Substitutions in a minibinder against a TerB family protein

Target, a TerB family tellurite resistance protein from Chitinophagaceae (possibly a single domain): MEQTLHNLLNPDQKAAILTVLKWVGLWVAMDVCDGAELGSNSAALLNRTASFLKFDPSSRLLKIYEQEDAEELLFDTLNTIPDVVKPWFVVESYLMLSSEGTITERAMNIALSYFEKFGITQANYLEIVQAAYIATGDS

Starting binder: MSELFKLIAIAIKMSIGGKEEDYEKVYSKEEIEKAKKLLKEDPIVKEIGEYLEKNKDEYKSYASKKLGKEGYEIAKKLQ

Co-folded model of the target and the binder:
């Protein structure tokens, strides 16, 4: 079988990834937009990411992972994702953090805490954030 | 985290853009060449790299020099 990202990840893993991205976006909405719903850029990014994963964002599975009592399941699932996916996931979360124009300290702290729960240390996350400078030509 | 994680991270960043000479200031030539090899030969890394390159203007727009600097400064404070 030809290996693709869609076939590499199962629906639970995709739902867990999208849940974390949505949670980051909601913290951004609260901090940057004074809102309780995703900002337009954050929502567009979440939908594009779901499309890339070939995952229906209206899926009941996503609602299951978003529940308060599902946090242990969420991070248990995230601990099963293949390592090859993790740097991309960091990039997507960083893009979500910045999606509404500025990155707040609270939203950044929360994203770091989420990623640490499935084995991405703060140092690993920060190395990718540092390279965003390289990609934009600002070092 | 593993050496593989680092190489994939380099590959993914290079897919967004930037000059190779700027990456050489931070990573060894060996690391950059291994990352290029992953982009070419690993079907998952290649698929992700193509996705990032296809959307690179959005990544550059969100990760502008100011926003990238802000994120870096926040991350430094958290050290």
């Amino acid at each position: 079988m030809e290996q693709t990202l869609h076939n590499l990840l199962n629906p639970d893993q995709k739902a867990a990834i999208l849940t974390v991205l949505k949670w980051v976006g909601l913290w951004v909405a609260m901090d940057v937009c004074d809102g309780a719903e995703l900002g337009s850029n954050s929502a567009a990014l979440l939908n594009r990411t779901a499309s890339f994963l070939k995952f229906d964002p209206s899926s009941r599975l996503l609602k299951i992972y978003e529940q308060e009592d599902a946090e242990e399941l969420l991070f248990d699932t995230l601990n099963t994702i293949p390592d090859v996916v993790k740097p991309w996931f960091v990039v997507e979360s960083y893009l979500m953090l910045s999606s509404e124009g500025t990155i707040t300290e609270r939203a950044m702290n929360i994203a770091l805490s989420y990623f640490e729960k499935f084995g991405i240390t703060q140092a690993n996350y920060l190395e990718i954030v540092q390279a965003a400078y390289i990609a934009t030509g600002d070092s | 985290m593993s050496e593989l994680f680092k190489l994939i991270a380099i590959a993914i960043k290079m897919s967004i853009g930037g000059k190779e000479e700027d990456y050489e200031k931070v990573y060894s030539k060996e690391e950059i060449e291994k990352a290029k090899k992953l982009l070419k030969e690993d079907p998952i890394v290649k698929e992700i790299g193509e996705y990032l390159e296809k959307n690179k203007d959005e990544y550059k727009s969100y990760a502008s020099k100011k926003l990238g600097k802000e994120g870096y400064e926040i991350a430094k404070k958290l050290q």

The site is mostly helical. Binder helix 1 lies against target P87, V91 and I128, helix 4 against L5, R48, F52 and W88, and helix 5 against Y94, I103 and Y133. All structures and binding effects here are computed, not measured. Substituted positions always belong to the binder, and the residues they touch to the target.

Round 1. What do I48→A and Y51→F do to the starting design? I48 rests on target W88, while Y51 lies against R48 and F52 and hydrogen-bonds to R48. Prediction: affinity decreases sharply, and the start remains the running best. A48 still touches W88, but both F51 and binder Y59 lack the earlier hydrogen bonds to target R48. Alanine may be too small here, though the effects are not separated.

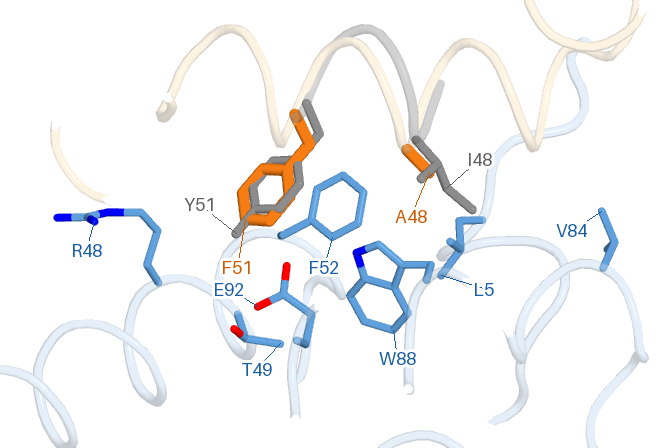
Y51→F and I48→A near target R48, F52 and W88, with old side chains gray, new ones orange and target residues blue. Only one of the repeated predictions is pictured each time, with dashes for its possible hydrogen bonds; only those that persist from model to model count as bonds in the text.

Round 2. What follows from Y23→Q and I48→Y? Y23 grazes target A135, and I48 sits on W88. Prediction: the effect is strongly negative, so neither is kept. Q23 has no steady partner, and although Y48 reaches W88, binder I12 loses P87 and binder E47 stops packing on L5. With round 1, this suggests that position 48 needs a side chain of about isoleucine's size.

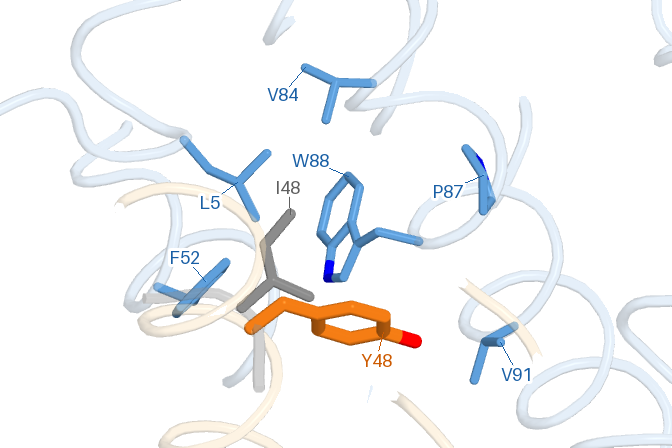
I48→Y with target V84, P87 and W88.

Round 3. How does the binder respond to F5→A and I8→F? F5 covers target K86, P87 and I128, and I8 touches V84 and P87. Prediction: affinity is lower, and the pair is dropped. F8 keeps the same partners, but A5 holds only I128. Losing the ring's nonpolar surface is a likely cause.

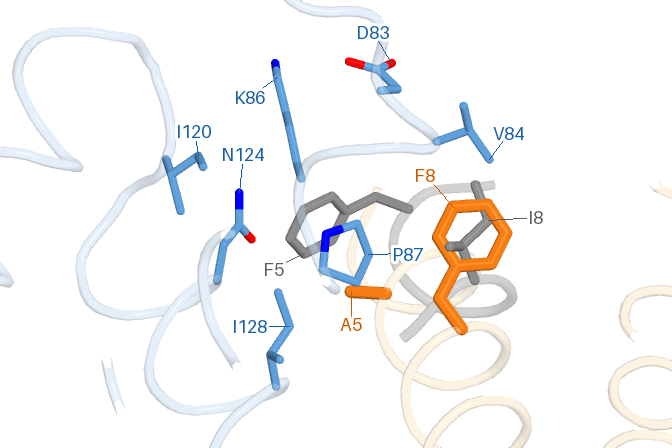
F5→A and I8→F with target V84, K86, P87 and I128.

Round 4. What about K6→V and E47→T? K6 brushes target E127, while E47 lies against L5 and F52 and hydrogen-bonds to the L5 backbone. Prediction: the pair greatly destabilizes the complex and is discarded. V6 still only brushes E127. T47 touches T4 and F52 but loses the backbone bond, perhaps because threonine is too short.

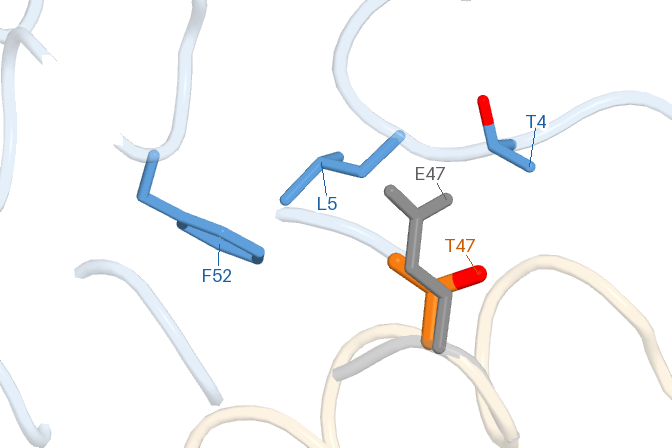
E47→T with target T4, L5 and F52.

Round 5. What happens when Y51→F is paired with G71→L? Y51 hydrogen-bonds to target R48, and G71 scarcely reaches Y94, I103 and M108. Prediction: affinity increases, making this the running best. F51 stays against R48 and F52 without the bond, and L71 settles on Y94 and I103, plausibly filling a hydrophobic gap. Phenylalanine is therefore acceptable at 51, which points to I48→A as the problem in round 1.

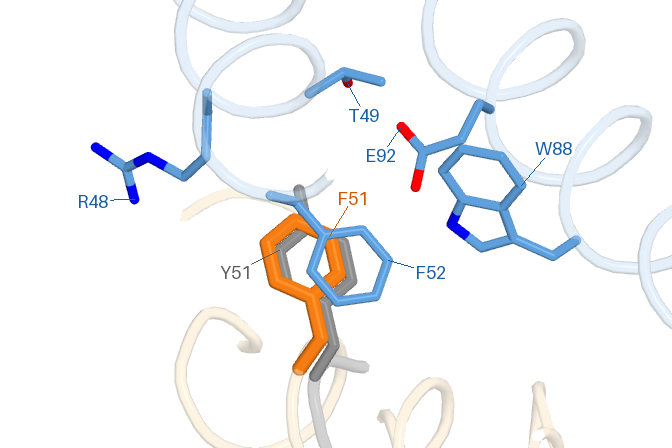
Y51→F with target R48, F52 and E92.

Round 6. What comes of F5→W, K6→R and K13→G? F5 now spans target K86, P87, V90, N124, E127 and I128. K6 touches E127, and K13 hydrogen-bonds to the backbone of E127, I128 and Q130. Prediction: the effect is positive, and all three enter the running best. W5 adds I120 and a hydrogen bond to the N124 backbone, R6 forms a salt bridge with E127, and G13 gives up the lysine's bonds. The larger ring may help, but no substitution can be credited alone.

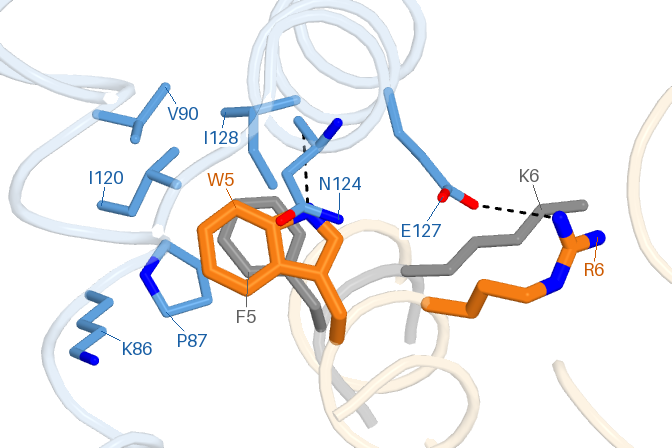
F5→W and K6→R with target P87, I120, N124 and E127.

Round 7. How do E53→K and Y59→L fare? E53 has no steady partner, whereas Y59 hydrogen-bonds to target R48 and E92 and lies against V91 and L95. Prediction: this is a weaker binder, and the running best stands. K53 also lacks a partner, and L59 retains only L95. Leucine probably cannot replace a residue that serves both polar and nonpolar neighbors.

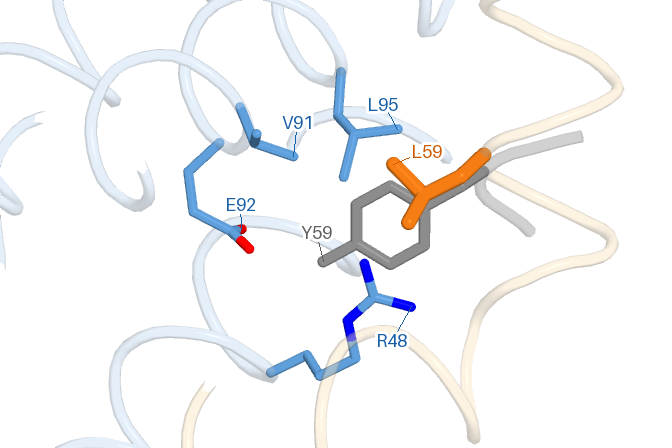
Y59→L with target R48, V91, E92 and L95.

Round 8. What is the effect of R6→K, P43→E and F51→Y? R6 pairs with target E127, P43 touches E2, and F51 rests on R48 and F52. Prediction: affinity decreases, so the set is dropped. K6 loses the salt bridge, while E43 hydrogen-bonds to the Q3 backbone and Y51 to R48. Extra hydrogen bonds evidently do not guarantee a gain, and the cause remains unresolved.

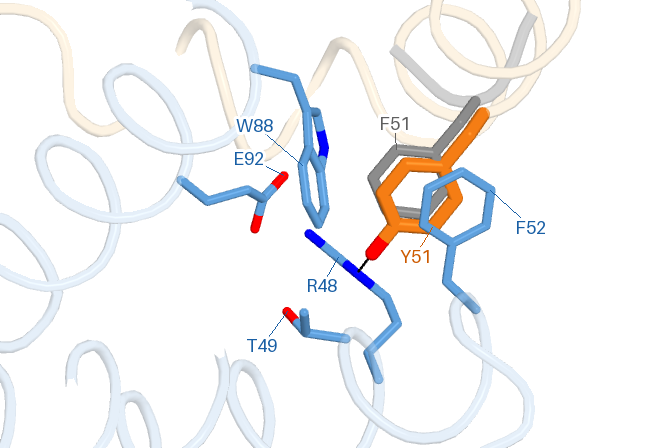
F51→Y with target R48 and F52.

Round 9. What do L4→A and G68→S bring? L4 grazes target D83, and G68 makes only faint contact with Y94, V129 and Y133. Prediction: affinity is essentially unchanged, as is the running best. A4 has no steady partner, while S68 hydrogen-bonds to Y94 and touches Y133. Serine may cover too little of this aromatic surface to matter.

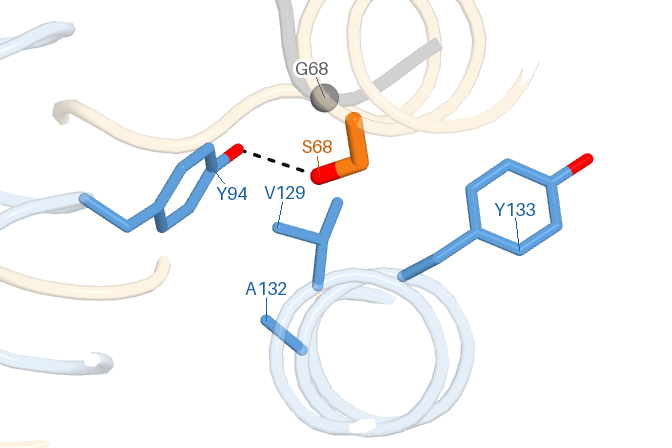
G68→S with target Y94, V129 and Y133.

Round 10. What results from V45→A, Y59→Q and A75→S? V45 brushes target V84, Y59 links R48 and E92 with V91 and L95, and A75 touches L126. Prediction: the trio destabilizes the complex and is not kept. A45 and S75 keep their contacts, but Q59 holds only L95. Polar glutamine and nonpolar leucine lose the same partners, suggesting that tyrosine's reach and hydroxyl matter.

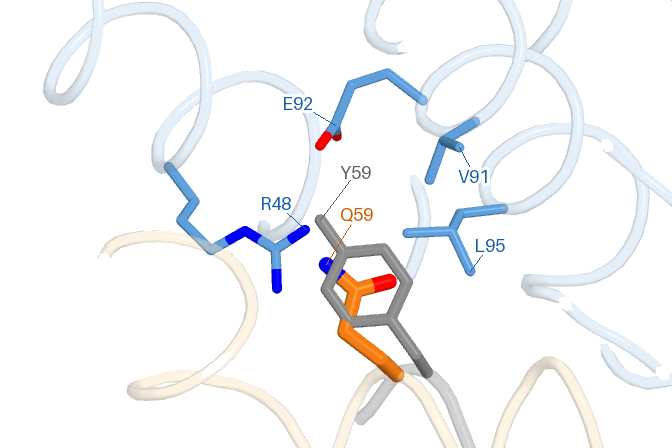
Y59→Q with target R48, V91, E92 and L95.

Round 11. What happens with I12→A and G17→P? I12 sits on target P87 and V91, and G17, in a loop, is just within reach of A135. Prediction: affinity is lower, and both are discarded. Neither new residue has a steady partner. Alanine probably leaves a hydrophobic patch uncovered, and proline may also constrain the loop.

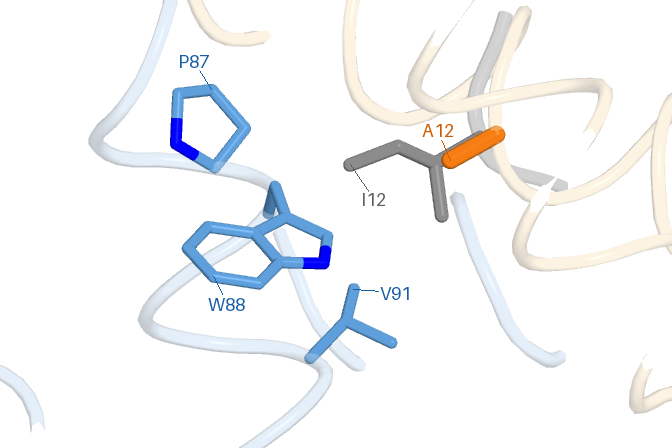
I12→A with target P87, W88 and V91.

Round 12. How about K69→E and L71→Y? K69 skims target Y133, and L71 contacts Y94, I103, M108 and V129. Prediction: the effect is about neutral, and the running best stays. E69 still skims Y133, while Y71 keeps leucine's partners and adds L126. The patch seems to have room for a ring, with no evident benefit.

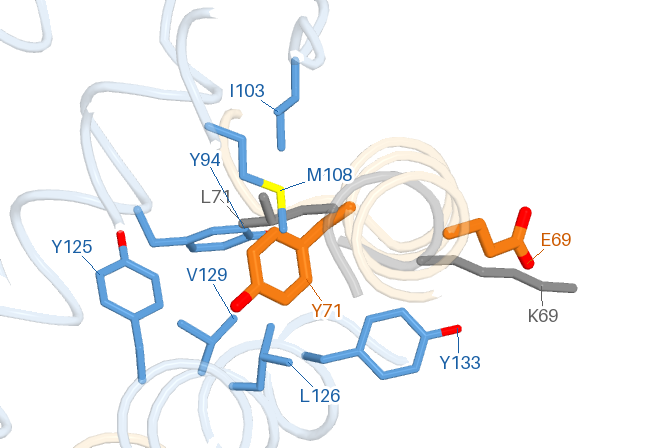
L71→Y and K69→E with target Y94, I103, M108, L126 and Y133.

Round 13. What follows from R6→E, E47→N and Y62→F? R6 forms the salt bridge with target E127, E47 bonds to the L5 backbone, and Y62 touches L95 and S99. Prediction: affinity holds roughly level, and none is carried forward. E6 puts a like charge beside E127, so the salt bridge appears dispensable. F62 keeps L95, and N47, unlike threonine, preserves the backbone bond, which may explain why it is tolerated.

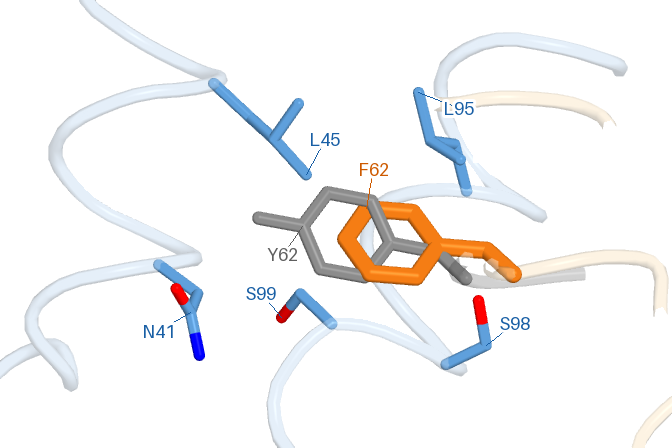
Y62→F with target L95, S98 and S99.

Round 14. What do I12→P and K65→E do? I12 lies against target P87 and V91, and K65 against D138. Prediction: the effect is strongly negative, leaving the running best in place. P12 only grazes V91, and E65 only grazes D138. Proline loses packing, as alanine did, and probably disturbs helix 1. Glutamate may also be repelled by the aspartate.

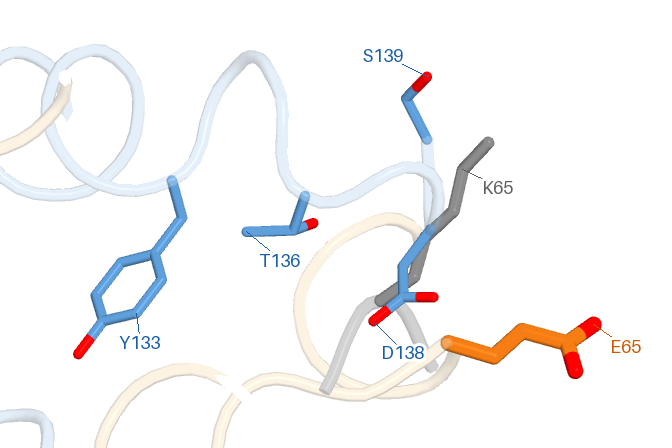
K65→E with target T136 and D138.

Round 15. What comes of Y62→S and G68→F? Y62 touches target L95 and S99, while G68 hardly reaches Y94, V129 and Y133. Prediction: this is a stronger binder and becomes the running best. S62 has no steady partner, but F68 lies against Y94, A132, Y133 and T136. The ring plausibly fills space that serine could not in round 9, although Y62→S may contribute too.

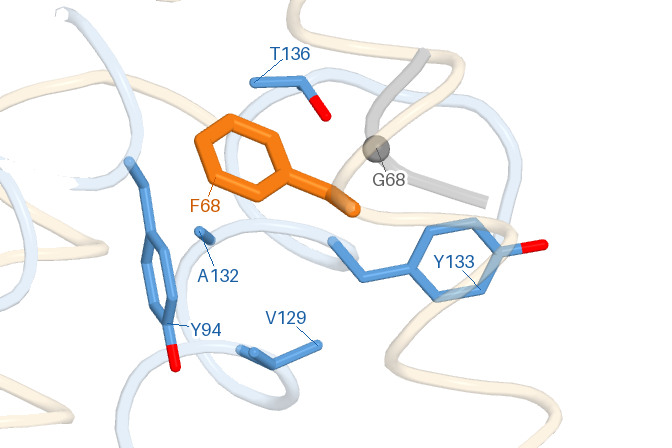
G68→F with target Y94, A132, Y133 and T136.

Round 16. How do W5→Y and S64→Q fare? W5 covers target K86, P87, V90, I120, N124 and I128, and S64 hydrogen-bonds to S98. Prediction: affinity decreases, and the pair is dropped. Q64 keeps its bond and adds L95. Y5 hydrogen-bonds to D83 but loses V90, I120 and I128. As in round 3, reduced nonpolar coverage is the likely cost.

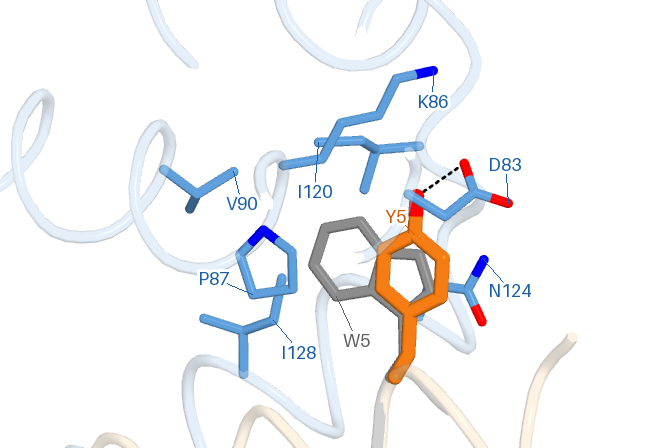
W5→Y with target D83, P87, V90, I120 and I128.

Round 17. What is the effect of E47→Y and K65→L? E47 bonds to the backbone of target L5 and touches L5 and F52, while K65 now rests on T136. Prediction: affinity is much lower, so neither is kept. L65 still touches T136, and Y47 keeps its packing but bonds to the F52 backbone instead. Losing the L5 bond again accompanies a large drop, though the lysine's removal could also matter.

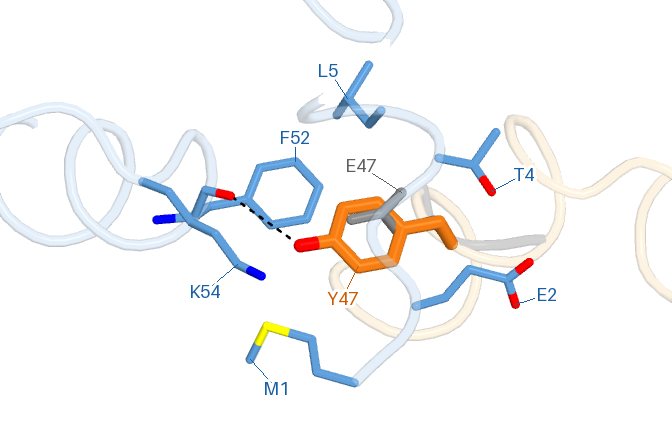
E47→Y with target L5 and F52.

The best design overall comes from round 15, with a predicted affinity far higher than the start's. It carries F5→W, K6→R, K13→G, Y51→F, Y62→S, G68→F and G71→L.

Final binder: MSELWRLIAIAIGMSIGGKEEDYEKVYSKEEIEKAKKLLKEDPIVKEIGEFLEKNKDEYKSSASKKLFKELYEIAKKLQ

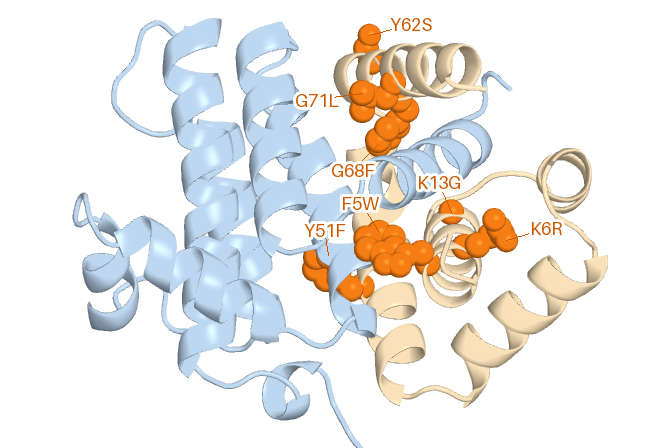
The final complex, with the target pale blue, the binder pale orange and side chains that differ from the start as orange spheres.

For this target, the predictions favor well-fitted nonpolar side chains: tryptophan at binder position 5 over target P87, V90, I120 and I128, isoleucine at 12 on P87 and V91, and isoleucine at 48 on W88. Around target Y94, they favor phenylalanine at binder 68 and leucine or tyrosine at 71. The preferred polar anchors are tyrosine at binder 59, bonding to target R48 and E92, and glutamate or asparagine at 47, bonding to the L5 backbone. The charge at binder 6 and the hydroxyl at 51 appear optional.

The predictions disfavor shrinking binder positions 5, 12 or 59, resizing 48, placing proline within helix 1, and losing the bond to target L5. Replacing binder K65 also looks risky. Since substitutions were always made in groups, each of these preferences is an inference.